# Side-chain replacements in a nanobody against ferrous iron transport protein A

The target was ferrous iron transport protein A from Helicobacter.

Target sequence: MTLYEGKKGNNYKITALKTTDTAIKYRLISMGIYKNAQVKLCNHTLKKSTLSVLVGGVQVALRDSEAREIEVCAV

Starting nanobody, numbered sequentially rather than by an antibody scheme: QVQLVESGGGLVQAEGSLRLSCLVSGDGVVFPLIGWYRQAPGKQREFVARINMYDRTIYADSVRGRFTISKDNSKKTLYLQMGSLQPEDTAVYYCRLMNEEDYWGQGTQVTVSS

In silico complex, binder last:
């Protein structure tokens, strides 16, 4: 599953970053979004096509297109 | 192939200072996220500090105000300036590079005597 399909309030472990764009991949990693990191889905705003996650105690905003490229598993 | 080599560890008295270095070798290595972890005897490895490619830093609460992380991209080197050292800072300190892979150095021993 991808982070885009995640449920509000649930915790996930990142299993892969699927994007082929290295600039996007490094931006995600720089925010703490890397393989085996844990994230909590905080909110998903369909109007603005964004979601927010809590990672390492910091809230990070992601676009829906980015979230579809992040593979996760439930924890 | 990427290698991380820590240096600068040693024996220091309490309230002393020490500067660690981590040299990253490998062609074309990018540093999206790089940091320091430590492991004291009988304890789990714990986060110390990290710095990202935009120079944003995060510190563990236990070291905030005493340690400063920095990097020199041209020298492919990560630094940790440790001040006001206490015996509980005694540990093996590891450099960790997170890019598409997860790389660890072999560690450098820091021993703080009372």
């Amino acid at each position: 599953m991808t982070l885009y399909e995640g449920k509000k309030g649930n915790n996930y472990k990142i299993t892969a970053l699927k994007t082929t764009d290295t600039a996007i991949k490094y931006r995600l990693i720089s925010m703490g979004i890397y393989k085996n990191a844990q994230v909590k889905l905080c909110n998903h705003t369909l109007k603005k096509s964004t979601l927010s996650v809590l990672v390492g105690g910091v809230q990070v905003a992601l676009r829906d297109s980015e979230a579809r490229e992040i593979e996760v598993c439930a924890v | 192939q990427v290698q991380l080599v820590e240096s600068g560890g040693g024996l220091v008295q309490a309230e002393g200072s020490l500067r660690l270095s981590c040299l990253v070798s490998g062609d074309g290595v990018v540093f999206p996220l790089i940091g320091w972890y430590r492991q004291a005897p009988g304890k789990q490895r714990e986060f110390v500090a990290r710095i990202n490619m935009y120079d944003r830093t995060i510190y563990a609460d236990s070291v905030r105000g005493r340690f400063t992380i920095s990097k020199d991209n041209s020298k492919k080197t990560l630094y940790l300036q440790m001040g006001s050292l206490q015996p509980e800072d005694t540990a093996v300190y590891y450099c960790r590079l997170m890019n598409e892979e997860d790389y660890w150095g072999q560690g450098t021993q820091v021993t703080v005597s009372s």

Nothing here was measured experimentally; all structures and binding effects were predicted by computation.

## Design 1

Lysine in place of the nanobody's Tyr54, in CDR2, had a negative predicted effect. The tyrosine had rested against target Ser30, while the lysine version could not be placed reliably on the target. A flexible, charged chain may have been a poor substitute for the ring. The starting nanobody remained the reference for comparison.

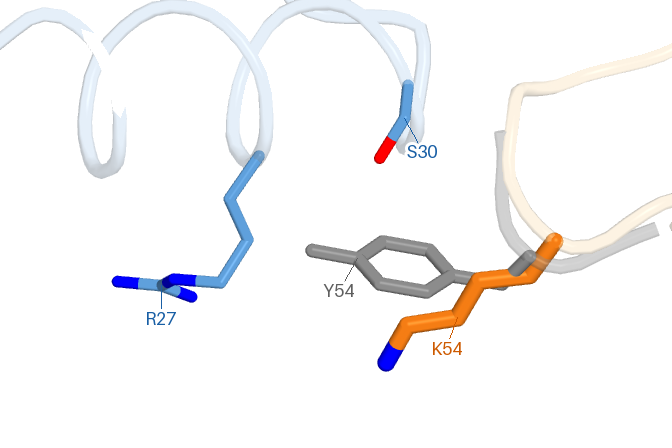
Lysine (orange) in place of Tyr54 (gray), with target Arg27 and Ser30 (blue). Here and below, any dashes link polar atoms that lie close in one sampled model; the discussion ignores those that don't recur across predictions.

## Design 2

With serine in place of Asn99 in CDR3, the predicted effect was positive, and this became the reference. Both residues only grazed target Tyr26 and Ile29. Next door, however, binder Glu100 gained a salt bridge to target Lys25 and a hydrogen bond to Tyr26, suggesting that a smaller neighbor let the acid settle into position.

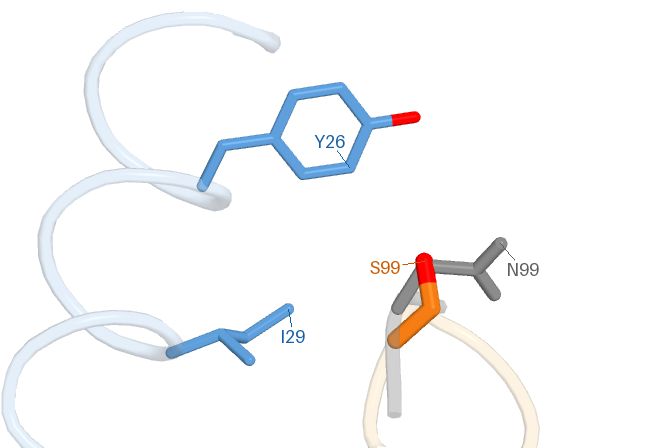
Serine in place of Asn99, with target Tyr26 and Ile29.

## Design 3

Phenylalanine in place of Leu33 in CDR1 had a strongly negative predicted effect and was dropped. Leucine had nestled against target Ile29 and Tyr34, but no dependable binding arrangement emerged with phenylalanine. Both are hydrophobic, so size and shape probably mattered too.

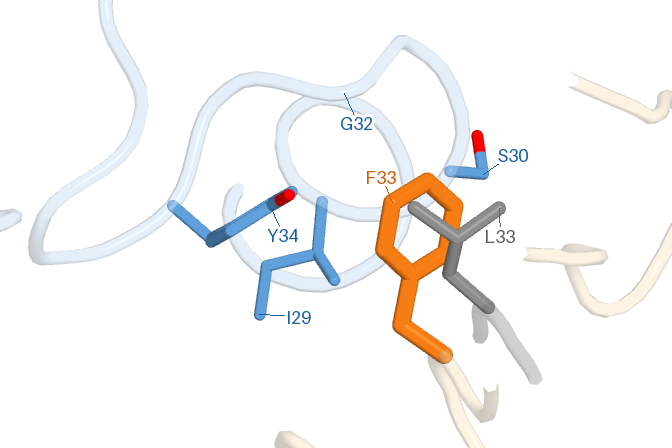
Phenylalanine in place of Leu33, with target Ile29, Ser30, Gly32 and Tyr34.

## Design 4

For aspartate in place of Ser99, the predicted effect was negative, so serine stayed. Serine had lightly brushed target Tyr26 and Ile29; the new complex was too uncertain to read. Since serine also beat asparagine, this CDR3 position seemed to suit a small, neutral side chain.

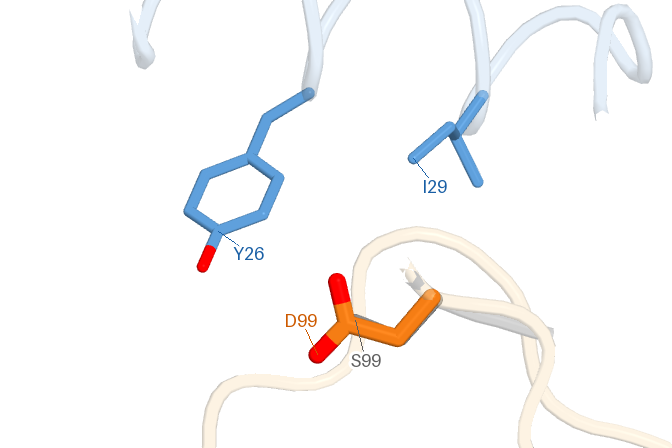
Aspartate in place of Ser99, with target Tyr26 and Ile29.

## Design 5

Asparagine in place of Pro32 in CDR1 came with leucine in place of Arg96 in CDR3. The predicted effect was strongly negative, and neither was kept. Proline had lain against target Tyr26 and Ile29, while arginine just reached Tyr34. The variant had no trustworthy placement. Losing proline's rigid, nonpolar ring was a plausible cause, but the replacements were not separated.

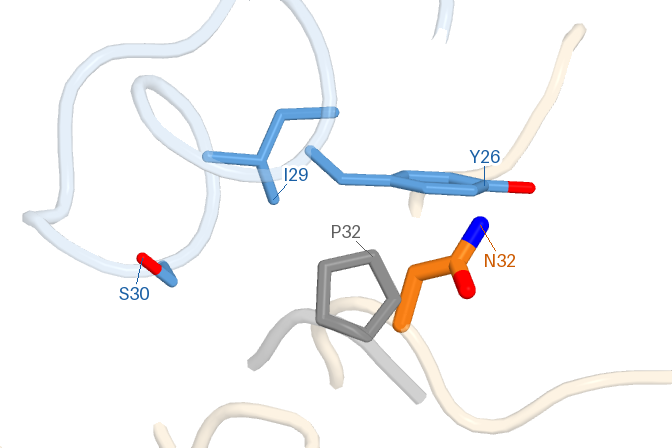
Asparagine in place of Pro32, with target Tyr26, Ile29 and Ser30.

## Design 6

Isoleucine in place of Met98 in CDR3 gave a positive predicted effect and a new reference. Methionine had packed against target Tyr34, whereas isoleucine engaged both Tyr34 and Ile29. Its compact, branched shape apparently fitted this hydrophobic patch well enough to outweigh the loss of packing between binder Glu100 and target Lys25.

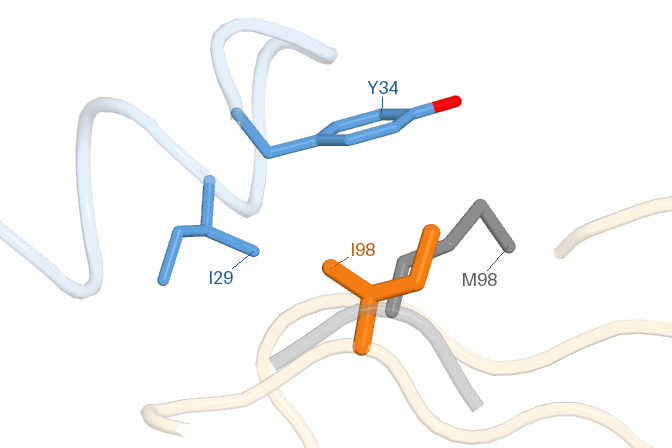
Isoleucine in place of Met98, with target Ile29 and Tyr34.

## Design 7

The predicted effect of leucine in place of Arg50 in CDR2 was negative, leaving the reference unchanged. Arginine had skimmed target Gly32 and Tyr34, and leucine made no lasting contact. Binder Glu100 also regained its packing against target Lys25 but lost the salt bridge, so part of the cost may have been indirect.

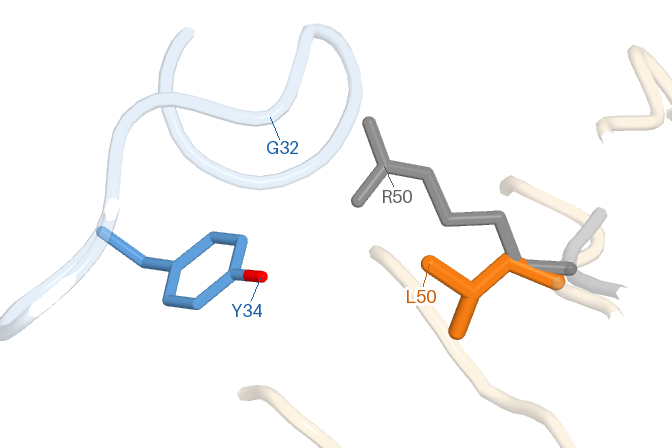
Leucine in place of Arg50, with target Gly32 and Tyr34.

## Design 8

Leucine in place of Met53 in CDR2, together with methionine in place of Ile98 in CDR3, had a negative predicted effect. Met53 had pressed against target Tyr26 and Ser30, but leucine only brushed Ser30. Position 98 kept target Tyr34 and lost Ile29. Methionine had already proved less favorable there, so leucine's own share was unclear. Both were discarded.

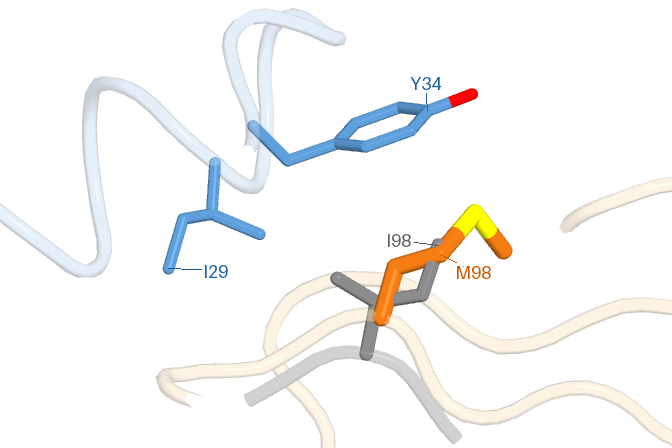
Methionine in place of Ile98, with target Ile29 and Tyr34.

## Design 9

CDR2 received lysine in place of Arg50 and arginine in place of Tyr54. The predicted effect was negative, and the reference stood. Position 50 retained a faint contact with target Tyr34 but lost the one with Gly32, while position 54 no longer leaned on Ser30. Either loss could have contributed.

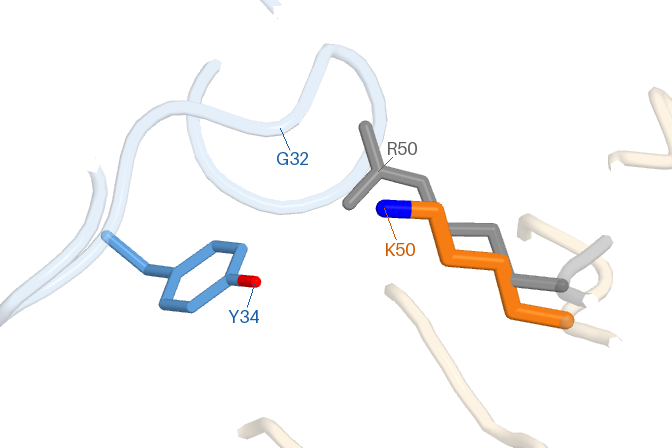
Lysine in place of Arg50, with target Gly32 and Tyr34.

## Design 10

Lysine in place of Arg96 in CDR3 produced a negative predicted effect and was set aside. The charge was preserved, but a marginal contact with target Tyr34 disappeared. Meanwhile, binder Arg50 gained a hydrogen bond to that tyrosine, and binder Glu100 packed against target Lys25. These contacts did not readily explain the decline.

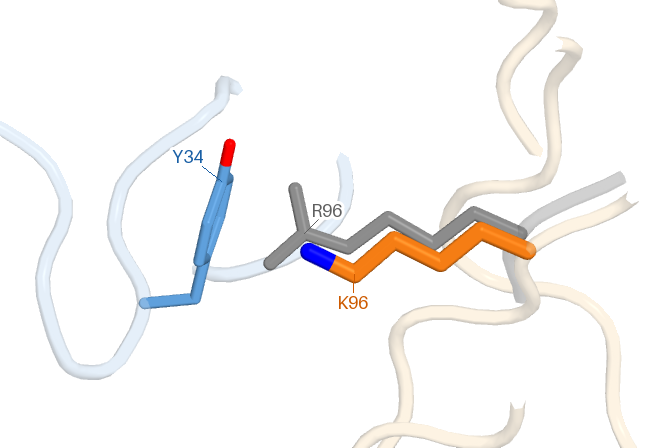
Lysine in place of Arg96, with target Tyr34.

## Design 11

With tyrosine in place of Val30 and glutamine in place of Leu33, both in CDR1, the predicted effect was strongly negative. Valine had sat against target Tyr26, and leucine against Ile29 and Tyr34. The variant yielded no convincing complex and was dropped. Added bulk at 30, added polarity at 33, or both may have disturbed this nonpolar surface.

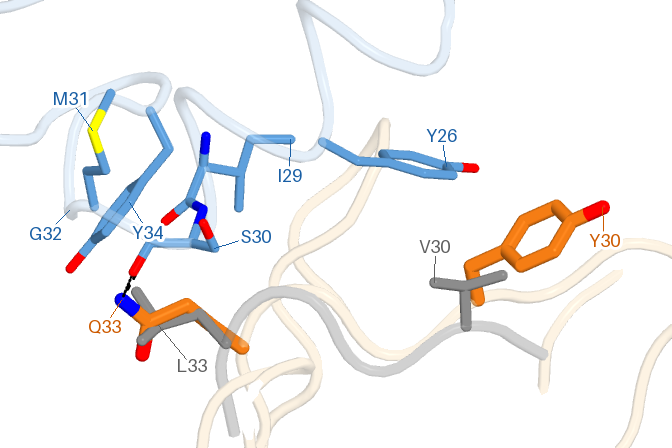
Tyrosine in place of Val30 and glutamine in place of Leu33, with target residues including Tyr26, Ile29 and Tyr34.

## Design 12

Glutamine in place of Leu33 was next paired with methionine in place of Ile98. The predicted effect was strongly negative, and the reference held.

Glutamine preserved the packing against target Ile29 and Tyr34 and added hydrogen bonds to the backbone of Ile29 and Ser30. Target Lys35 also gained a backbone hydrogen bond with binder Ser99 and a salt bridge with binder Glu101. However, position 98 lost target Ile29, and binder Glu100 stopped packing against target Tyr26. The extra polar contacts evidently did not compensate, perhaps because burying an amide means stripping away its water.

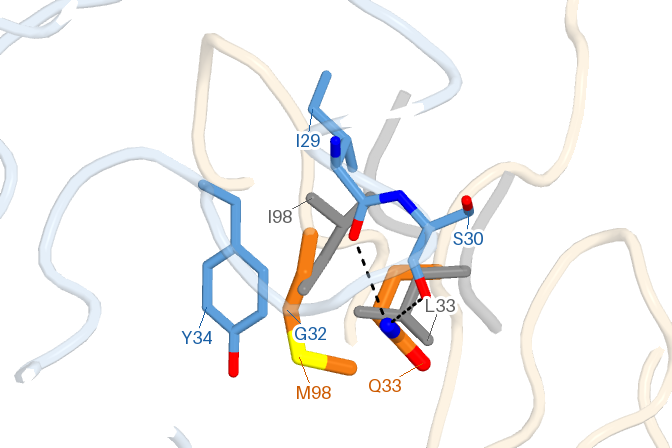
Glutamine in place of Leu33 and methionine in place of Ile98, with target Ile29, Ser30, Gly32 and Tyr34.

## Design 13

Leucine in place of Ile58 in CDR2 and aspartate in place of Glu100 in CDR3 together had a positive predicted effect, and both entered the reference. Leucine, like isoleucine, only skirted target Gly56 and Val58. The shorter acid kept the salt bridge to target Lys25, along with the hydrogen bond and packing at Tyr26. These unchanged contacts revealed neither which replacement helped nor why.

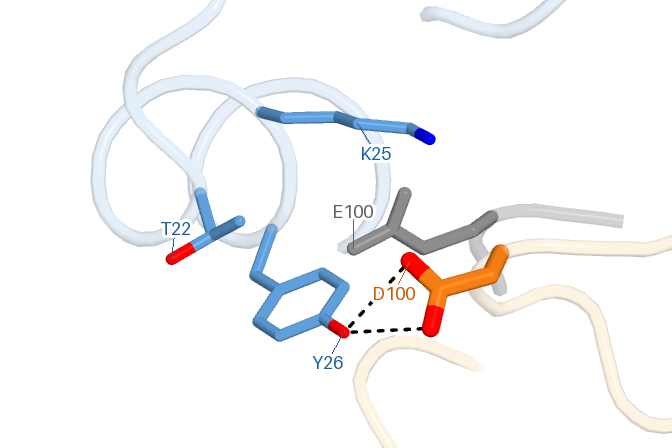
Aspartate in place of Glu100, with target Thr22, Lys25 and Tyr26.

## Design 14

For arginine in place of Pro32, the predicted effect was strongly negative, so proline stayed. Arginine held on to target Tyr26 but lost Ile29, and binder Val30 and Met53 both stopped packing against Tyr26. New packing between binder Leu58 and target Gly56 did not make up for this. Proline probably helped shape CDR1 and the surrounding contacts.

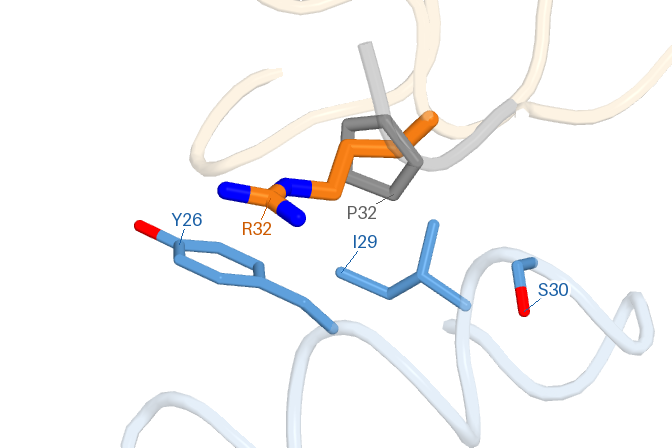
Arginine in place of Pro32, with target Tyr26, Ile29 and Ser30.

## Design 15

Combining tryptophan in place of Arg50 with lysine in place of Arg96 gave a strongly negative predicted effect, and neither was retained. Arg50 had lightly touched target Met31 and Gly32; tryptophan packed against Gly32. Position 96 again lost target Tyr34. Lysine alone had cost less in an earlier reference, hinting that the bulky ring or the lost charge at 50 added to the penalty.

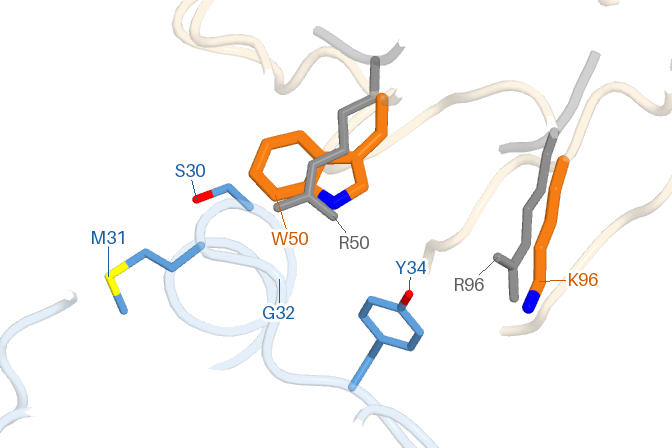
Tryptophan in place of Arg50 and lysine in place of Arg96, with target Ser30, Met31, Gly32 and Tyr34.

## Design 16

CDR1 took methionine in place of Val30 and threonine in place of Leu33. The predicted effect was strongly negative, leaving the reference as it was. Methionine maintained valine's contact with target Tyr26, but threonine scarcely reached Ile29 and lost Tyr34. This pointed toward the shorter, more polar residue at 33, although it was not tested alone.

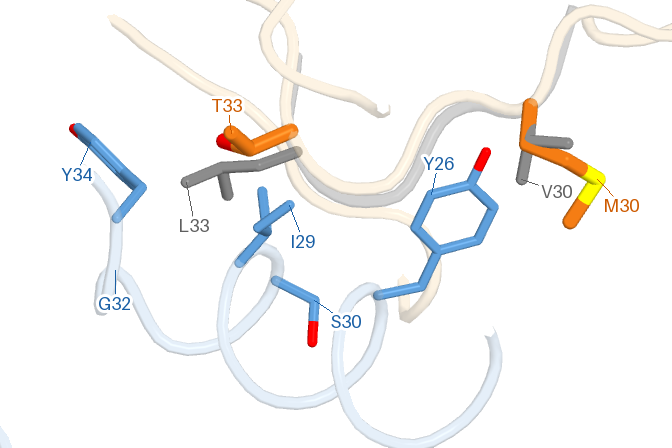
Methionine in place of Val30 and threonine in place of Leu33, with target residues including Tyr26, Ile29 and Tyr34.

## Design 17

Methionine in place of Phe31 in CDR1, with aspartate in place of Glu101 in CDR3, had a positive predicted effect, and both were kept. Neither position made a persistent target contact before or after, so the contacts offered no explanation. An influence on loop shape was possible, but neither replacement could be credited individually.

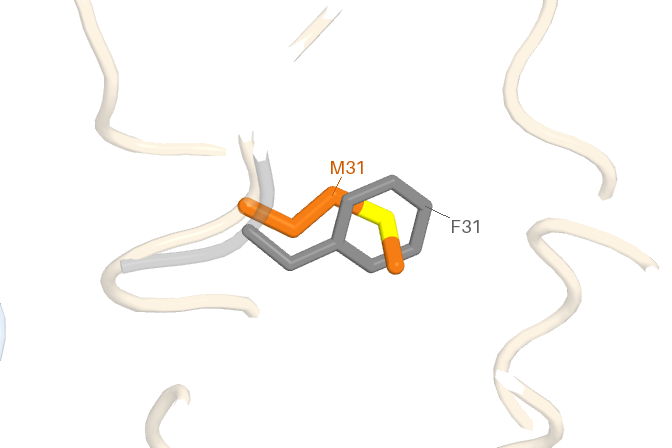
Methionine in place of Phe31, with no target residue near enough to be drawn.

## What the predictions favored

Design 17 was the best overall, with predicted binding far better than the start, although confidence in its modelled interface was only moderate. It carried the replacements that gave Met31, Leu58, Ile98, Ser99, Asp100 and Asp101.

Final sequence: QVQLVESGGGLVQAEGSLRLSCLVSGDGVVMPLIGWYRQAPGKQREFVARINMYDRTLYADSVRGRFTISKDNSKKTLYLQMGSLQPEDTAVYYCRLISDDDYWGQGTQVTVSS

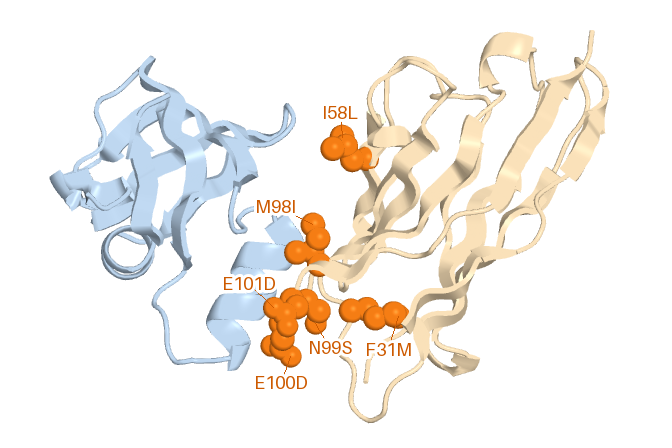
The whole final complex, with the target pale blue, the nanobody pale orange and side chains that differ from the start as orange spheres.

The predictions favored closely fitting nonpolar side chains over target Tyr26, Ile29 and Tyr34. Binder Val30, Pro32 and Met53 covered Tyr26, with the proline also reaching Ile29, while the branched Leu33 and Ile98 shared Ile29 and Tyr34. At target Ser30, binder Asn52 hydrogen-bonded to the backbone, and Met53 and Tyr54 supplied packing. An acid at binder position 100 engaged target Lys25 and Tyr26, apparently helped by a small, neutral serine at 99.

Designs fared worse when they replaced the binder's Pro32, put an aromatic or polar residue at 33, put a positive charge at 54, or gave up the peripheral arginines at 50 and 96, though some of this evidence came from paired replacements. Overall, the predictions favored preserving the hydrophobic fit over adding polar contacts at its expense.